The target was the DUF2250 domain-containing protein from Thermofilum.

Target sequence: MEELEKILKRNDAESTLILDVLRALTVFGGSLWLSELGDAISRVRLGETGYVFDEKAVLKALKKLSSLGVVSLEEKVRASDKASGEKDFLIRLVSEEARRLLLGDPVINNYYSSIAKQGF

Starting nanobody, numbered sequentially along its chain: QVQLQESGGGLVQAGGSLRLSCAASGNIFHIVKTGWYRQAPGKERELVASIDDVGLTYYADSVKGRFTISRDNAKNTVYLQMNSLKPEDTAVYYCAAFVVVRAGPGGYPKIIEAYWGQGTQVTVSS

Co-folded model of the target and the binder:
């Protein structure tokens, strides 16, 4: 967990992506398919990511998070337009401590505020 | 498909206390966050406190140390204990529940839906 804290204090592209992955997982109930991750991050950031979503960088970030015990990755079949479904990777947030690090995160709070405005 | 019923508002003198309740019914399994928001006349709705599905709590700076959010899972009810009330706390208080659902064909994408109570007035007189 100290390693994750050190990563999140950096201001480089990798640490920003790792933080945005954790934000999206936190907002969307602790799990996302890999295929939906880019869109989920964009929505949480209200379309303002400031970087290009790169598949190699995402996989590197997910492998790092997995090695730290923060997420799990499982290949599974998800529902799709195909009758047999589609293979994908299910990403699960498995660290309660990582959720605590995101408590009060301004990006997550801003996202919920945007949804709250829609309900009024 | 979530219904929220707020109660516990009213008129109170500065320094007093009130306890707000938000009882949830319907399809409550997928609530990922419940929060209390308030809106004073002419102001934007602001987050006061929230509690997530694992019990982690958040408080606005203006209420830290005075307000406590808690949850009774047996009653599906979230509470806001408001102590040391100030005239600045005067507002309509709304309970919100945030639900994760999968929308569209094939259950894709995940989205957040917000459900709101009708609001309860809190008035703090000096």
């Amino acid at each position: 967990m100290e390693e994750l804290e050190k990563i999140l204090k950096r201001n480089d592209a990798e640490s920003t992506l790792i933080l945005d992955v954790l934000r999206a997982l936190t907002v969307f109930g602790g799990s996302l398919w890999l295929s939906e991750l880019g869109d989920a991050i964009s929505r949480v950031r209200l379309g303002e990511t400031g970087y290009v979503f790169d598949e190699k960088a995402v996989l590197k970030a997910l492998k790092k998070l997995s090695s730290l015990g923060v997420v799990s990755l499982e290949e599974k079949v998800r529902a799709s337009d195909k009758a047999s479904g589609e293979k994908d990777f299910l990403i699960r947030l498995v660290s309660e401590e990582a959720r605590r690090l995101l408590l009060g995160d301004p990006v997550i709070n801003n996202y919920y505020s945007s949804i709250a405005k829609q309900g009024f | 498909q979530v219904q929220l019923q707020e109660s516990g508002g009213g008129l109170v003198q500065a320094g007093g206390s009130l306890r707000l309740s938000c009882a949830a019914s319907g399809n409550i399994f997928h609530i990922v966050k419940t929060g209390w928001y308030r809106q004073a006349p002419g102001k934007e709705r602001e987050l006061v406190a929230s509690i997530d599905d694992v019990g982690l709590t958040y408080y606005a700076d203006s209420v830290k140390g005075r307000f406590t959010i808690s949850r009774d899972n047996a009653k599906n009810t979230v509470y806001l204990q408001m102590n040391s009330l100030k005239p600045e706390d005067t507002a309509v208080y709304y309970c919100a529940a945030f639900v994760v659902v999968r929308a569209g064909p094939g259950g894709y994408p995940k989205i957040i839906e917000a459900y709101w109570g009708q609001g309860t007035q809190v008035t703090v007189s000096s």

All structures, and every gain, loss or tie in binding, were computed rather than measured.

## Design 1: CDR2 and Phe98

Asp53Gly+Leu56Phe+Phe98Glu altered the binder's Asp53, salt-bridged to target Arg99; Leu56, against target Arg99, Arg100 and Leu103; and Phe98, against target Tyr112 and Ile115. Predicted binding dropped sharply. No reliable pose emerged, so contacts could not explain the loss, though placing a charge on a hydrophobic patch was one plausible cause.

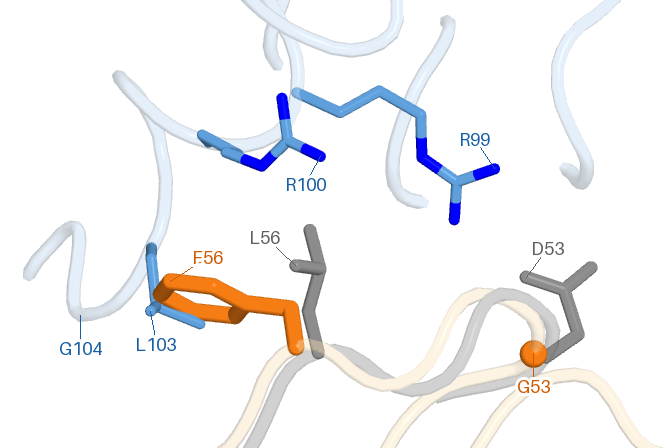
Leu56Phe and Asp53Gly overlaid on the earlier pose, with old side chains gray, new ones orange, and target Arg99, Arg100, Leu103 and Gly104 blue. These views use one predicted model apiece and draw its polar contacts as dashes; the text follows the consensus of the predictions, so the two can differ.

## Design 2: Leu56 and CDR3

Leu56Glu+Ile111Ala+Ala114Met changed the same leucine, along with Ile111, which grazed target Phe28 and Arg43, and Ala114, which grazed target Ile115. The edits seemed to diminish predicted affinity greatly. Again the binder could not be placed reliably. Losing the leucine's packing may have mattered, but no edit was isolated.

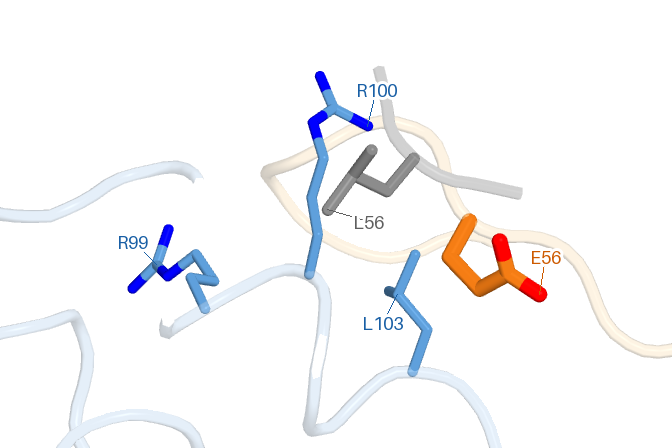
Leu56Glu beside target Arg99, Arg100 and Leu103.

## Design 3: Position 111

Ile111Leu reshaped a side chain in light contact with target Phe28 and Arg43. With leucine in the binder, predicted affinity fell. The same light contacts remained, leaving the loss unexplained.

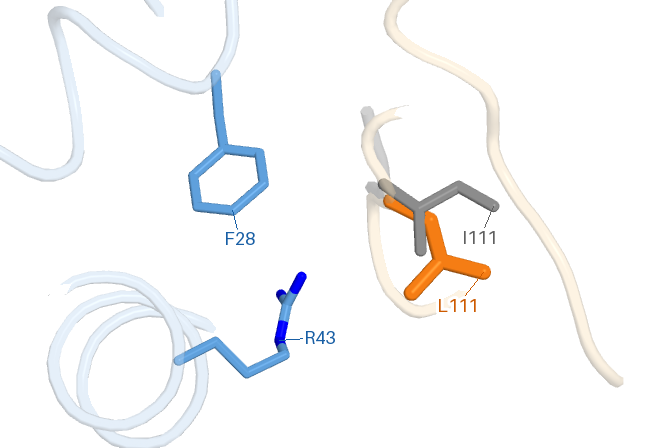
Ile111Leu near target Phe28 and Arg43.

## Design 4: Tryptophan at 53

Asp53Trp replaced an acid paired with target Arg99. The variant showed reduced predicted binding, and the starting nanobody remained the running best. Tryptophan lay against target Thr26, Gly29, Gly30 and Arg99, while binder Lys110 lost its backbone hydrogen bond to target Arg43. The wider packing apparently did not repay the lost polar interactions.

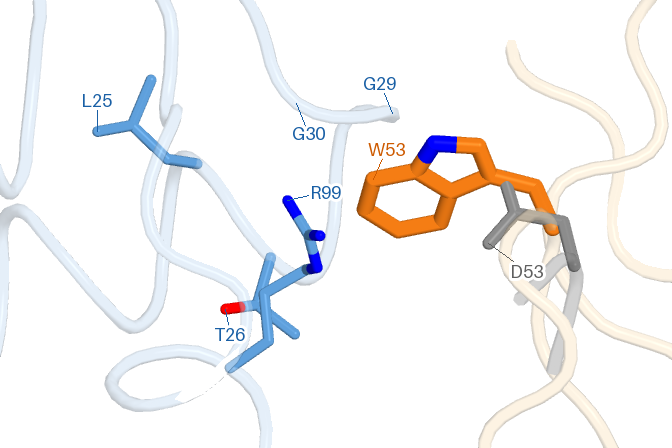
Asp53Trp among target Leu25, Thr26, Gly29, Gly30 and Arg99.

## Design 5: Glutamate at 58

Tyr58Glu replaced a CDR2 ring resting on target Gly104. Predicted binding rose, and this design became the running best. Glutamate lay against target Leu103 and hydrogen-bonded to the Gly104 backbone. Glycine leaves its backbone accessible, which probably suited a flexible hydrogen-bond acceptor.

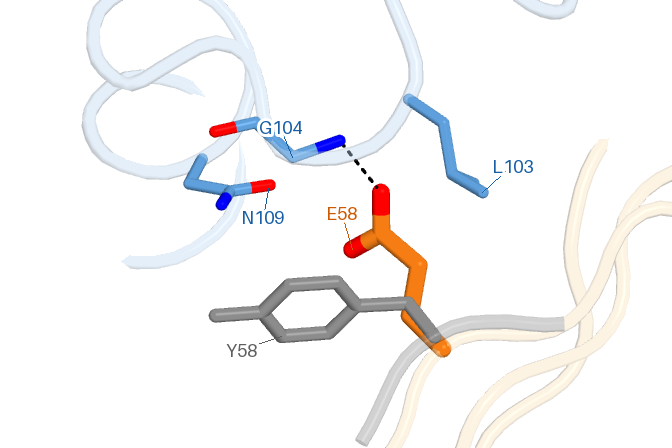
Tyr58Glu beside target Leu103, Gly104 and Asn109.

## Design 6: The middle of CDR3

Before Gly107Ala+Tyr108His+Lys110Leu, Gly107 had no stable contact and Tyr108 only brushed target Glu36. Lys110 lay on target Phe28 and hydrogen-bonded to Phe28, Ser31 and Arg43. The edits seemed to leave predicted affinity intact and were not kept.

Ala107 and His108 made only faint contacts. Leu110 lost lysine's side-chain hydrogen bonds but kept the backbone bond to target Arg43 and packed against Phe28 and Glu36, while binder Val32 reached target Gly29. Added packing may have offset the lost bonds.

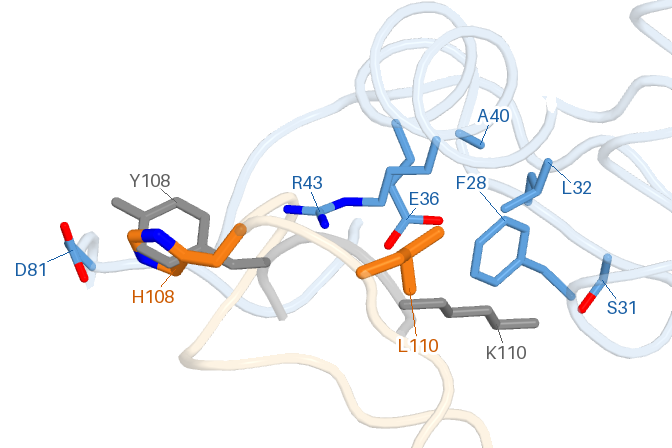
Lys110Leu and Tyr108His with nearby target residues, including Phe28, Ser31, Glu36 and Arg43.

## Design 7: Tyrosine at 106

Gly106Tyr added a ring where CDR3 skimmed target Ala79 and Ser80. With tyrosine in place, predicted affinity held, and the edit was set aside. The ring covered target Ala79, Ser80 and Asp81, suggesting that this largely polar loop offered little reward for packing.

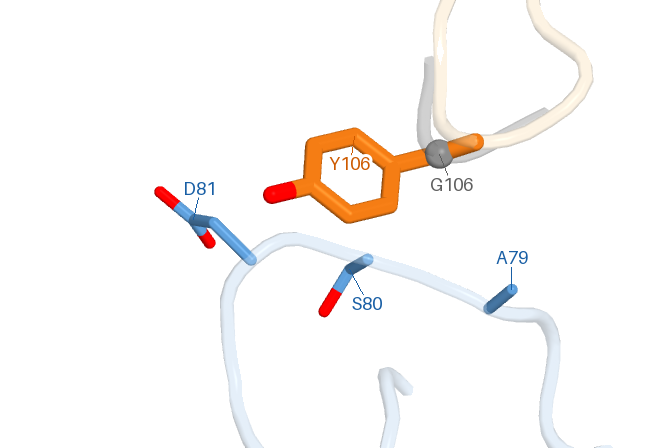
Gly106Tyr beside target Ala79, Ser80 and Asp81.

## Design 8: Positions 98, 102 and 106

Phe98Trp+Arg102Lys+Gly106Trp changed the ring on target Tyr112 and Ile115, the arginine salt-bridged to target Glu36, and the glycine near target Ser80. The variant showed reduced predicted binding.

Trp98 added a hydrogen bond to the target's Tyr112 backbone and contact with Ala116, and Trp106 met target Ser80 and Asp81. However, Lys102 found no steady partner. Binder Tyr37, Leu56 and Lys110 also lost interactions with target Ala116, Arg99 and the Phe28 backbone, respectively. The missing salt bridge or displacement by the larger rings could have been responsible.

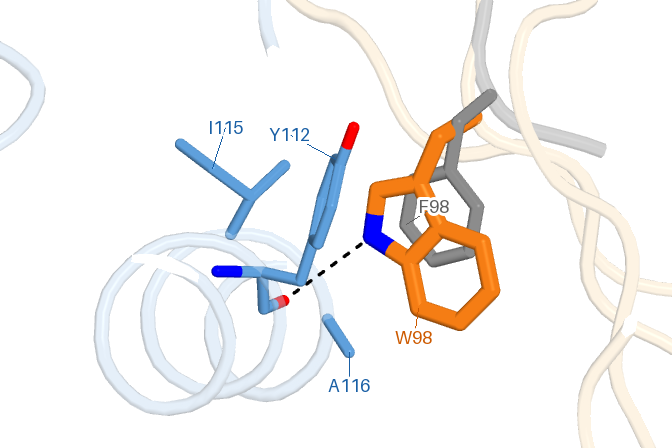
Phe98Trp against target Tyr112, Ile115 and Ala116.

## Design 9: Positions 58, 98 and 109

Glu58Gly+Phe98Asp+Pro109Ser replaced the glutamate bonded to target Gly104, the ring on target Tyr112 and Ile115, and a proline grazing target Glu36 and Arg43. Predicted binding dropped steeply, with no dependable pose to inspect. As in design 1, an acid at position 98 was a suspect, but it was never tested alone.

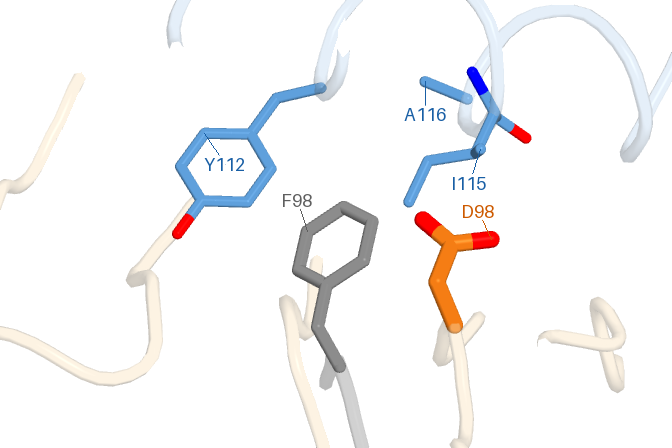
Phe98Asp with target Tyr112, Ile115 and Ala116.

## Design 10: Glutamate at 53

Asp53Glu lengthened an acid paired with target Arg99. It seemed to preserve predicted affinity and was not adopted. Glu53 kept the salt bridge, but binder Asp52 lost its own to the same arginine. Set beside the tryptophan result, this suggested that charge mattered more than exact length.

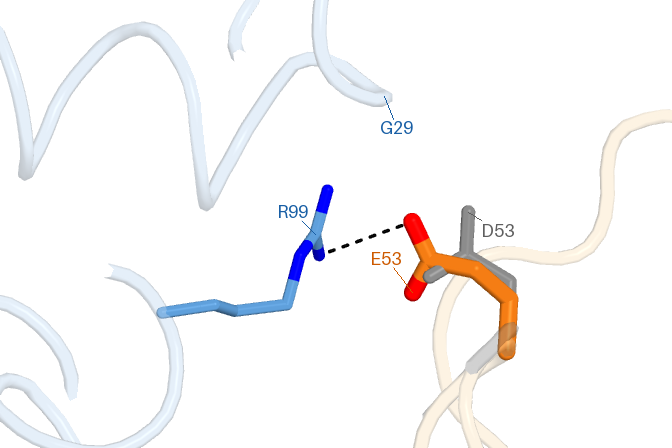
Asp53Glu near target Gly29 and Arg99.

## Design 11: Arginine at 108

Tyr108Arg replaced a ring that only brushed target Glu36 in the running best. With arginine in the binder, predicted affinity rose, and the edit was carried forward alongside Tyr58Glu.

Arg108 formed salt bridges with target Glu36 and Asp88 and a hydrogen bond to Ser35. Binder Pro109 and Ile111 settled against target Arg43, while binder Lys110 gave up hydrogen bonds to that residue and to the target's Ser31 side chain. Pairing with the acids probably outweighed both these losses and the nearby positive charge of target Arg78.

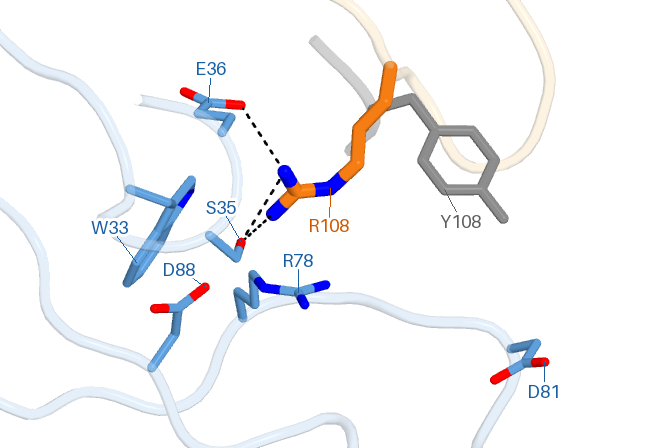
Tyr108Arg among target Trp33, Ser35, Glu36, Arg78, Asp81 and Asp88.

## Design 12: Valine at 112

Ile112Val trimmed a side chain nestled among target Val27, Phe28, Tyr111 and Ile115. The variant showed essentially unchanged predicted binding and was not retained. Valine kept only target Phe28 and Tyr111, and binder Arg108 stopped packing against target Arg78. The aromatic contacts were apparently sufficient.

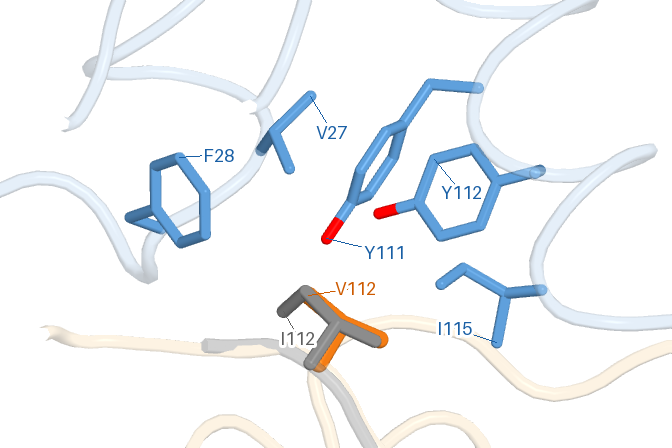
Ile112Val among target Val27, Phe28, Tyr111, Tyr112 and Ile115.

## Design 13: Tryptophan at 33

Lys33Trp replaced a CDR1 lysine lying against target Tyr112. Predicted binding dropped sharply. Tryptophan still touched that tyrosine, and binder Phe98, Ala114 and Trp116 gained contacts along the same target helix, while binder Ile111 lost its packing against target Arg43. The bulky ring may have strained the fit, but the contacts did not explain so large a loss.

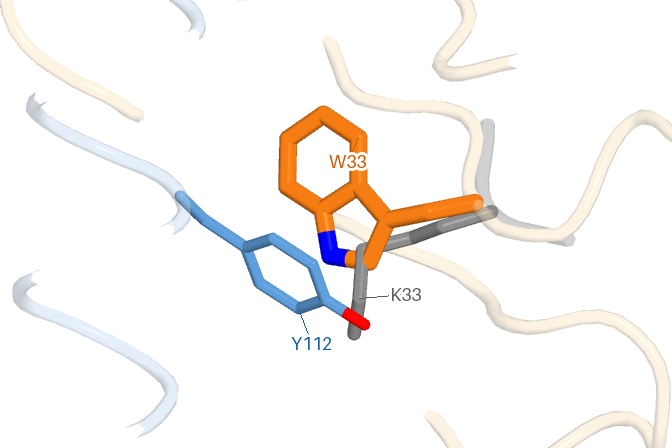
Lys33Trp beside target Tyr112.

## Design 14: Positions 33, 106 and 112

Lys33Leu+Gly106Tyr+Ile112Val changed the lysine on target Tyr112, a glycine now without stable contact, and the isoleucine among target Val27, Phe28, Tyr111 and Ile115. Together they seemed to enhance predicted affinity, and all three entered the running best.

Leu33 rested on target Tyr112, Tyr106 on target Ser80 and Asp81, and Val112 on target Phe28 and Tyr111. Binder Glu58 gained a hydrogen bond to target Asn109 and binder Phe98 reached target Ala116, though Ile111 again loosened from target Arg43. Leucine, uncharged and smaller than tryptophan, plausibly suited the target's tyrosine ring. The other edits had each been neutral, but Lys33Leu was never isolated, so the credit belonged to the combination.

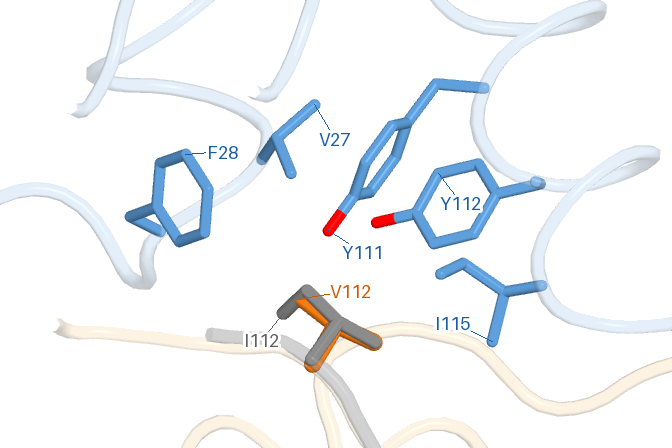
Ile112Val, one of the combined edits, with target Val27, Phe28, Tyr111, Tyr112 and Ile115.

## Design 15: Leucine at 58

Glu58Leu removed the acid that touched target Leu103 and hydrogen-bonded to Gly104 and Asn109. With leucine there, predicted affinity held, and the running best kept glutamate. Leucine packed against target Leu103 and Gly104 without those bonds. Hydrophobic contact may have compensated, or the gain in design 5 may have come partly from removing the tyrosine.

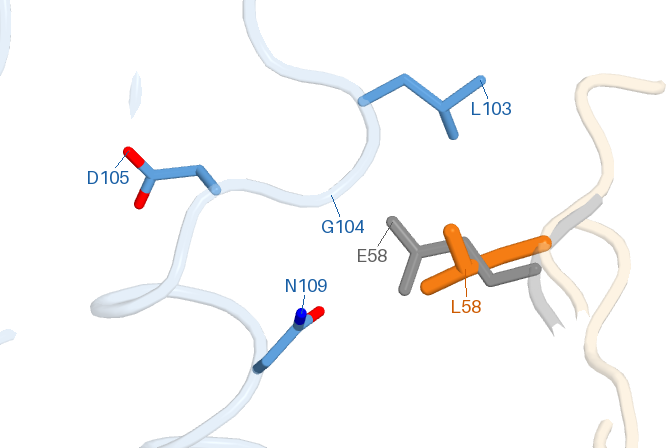
Glu58Leu beside target Leu103, Gly104, Asp105 and Asn109.

## Design 16: Leucine at 106

Tyr106Leu replaced the ring on target Ser80 and Asp81. The variant showed about the same predicted binding and was not adopted. Leucine touched only target Asp81, while binder Arg108 gained packing against target Glu36. Position 106 again appeared tolerant.

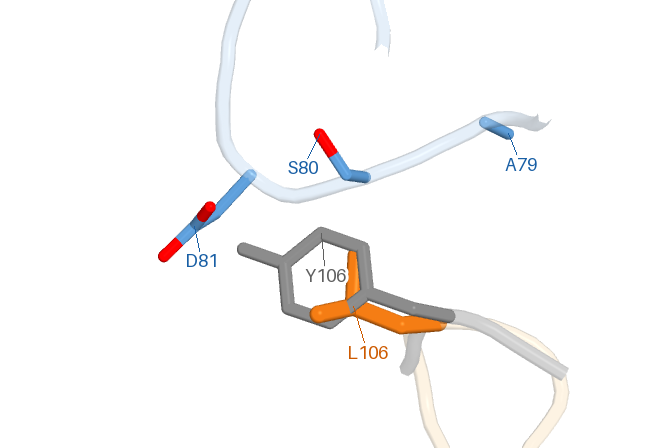
Tyr106Leu near target Ala79, Ser80 and Asp81.

## What the predictions favored

The best overall was design 14, carrying Lys33Leu+Tyr58Glu+Gly106Tyr+Tyr108Arg+Ile112Val. It was predicted to bind far better than the starting nanobody, with a confidently modelled interface.

Final sequence: QVQLQESGGGLVQAGGSLRLSCAASGNIFHIVLTGWYRQAPGKERELVASIDDVGLTEYADSVKGRFTISRDNAKNTVYLQMNSLKPEDTAVYYCAAFVVVRAGPYGRPKIVEAYWGQGTQVTVSS

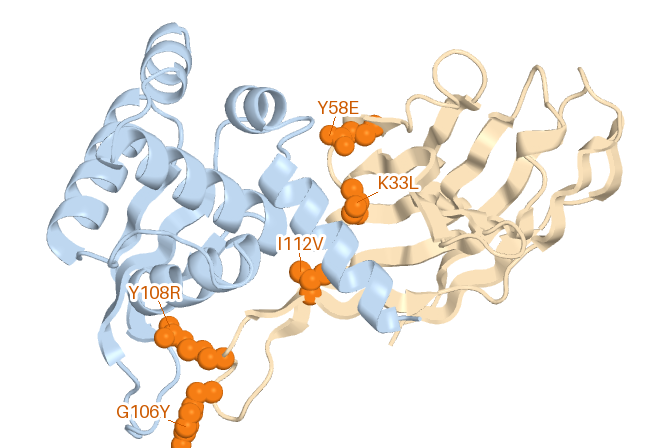
The final complex, with the target pale blue, the binder pale orange and the changed side chains as orange spheres.

The predictions favored moderately sized hydrophobic side chains against target Phe28, Tyr111, Tyr112 and Ile115, supplied by binder Leu33, Phe98, Val100 and either valine or isoleucine at 112. Around that core they favored matched charges: binder acids at 52 and 53 facing target Arg99, with Val54 and Leu56 packed alongside, and arginines at 102 and 108 facing target Glu36 and Asp88. Binder position 58 did well with glutamate or leucine, and 106 accepted glycine, tyrosine or leucine.

The clearest things to avoid in the binder were tryptophan at 33 or 53 and leucine at 111. Acids at 56 or 98, tryptophan at 98 and lysine at 102 were also suspect, though each appeared only in combination. Extra contact from a larger side chain did not by itself improve predicted binding.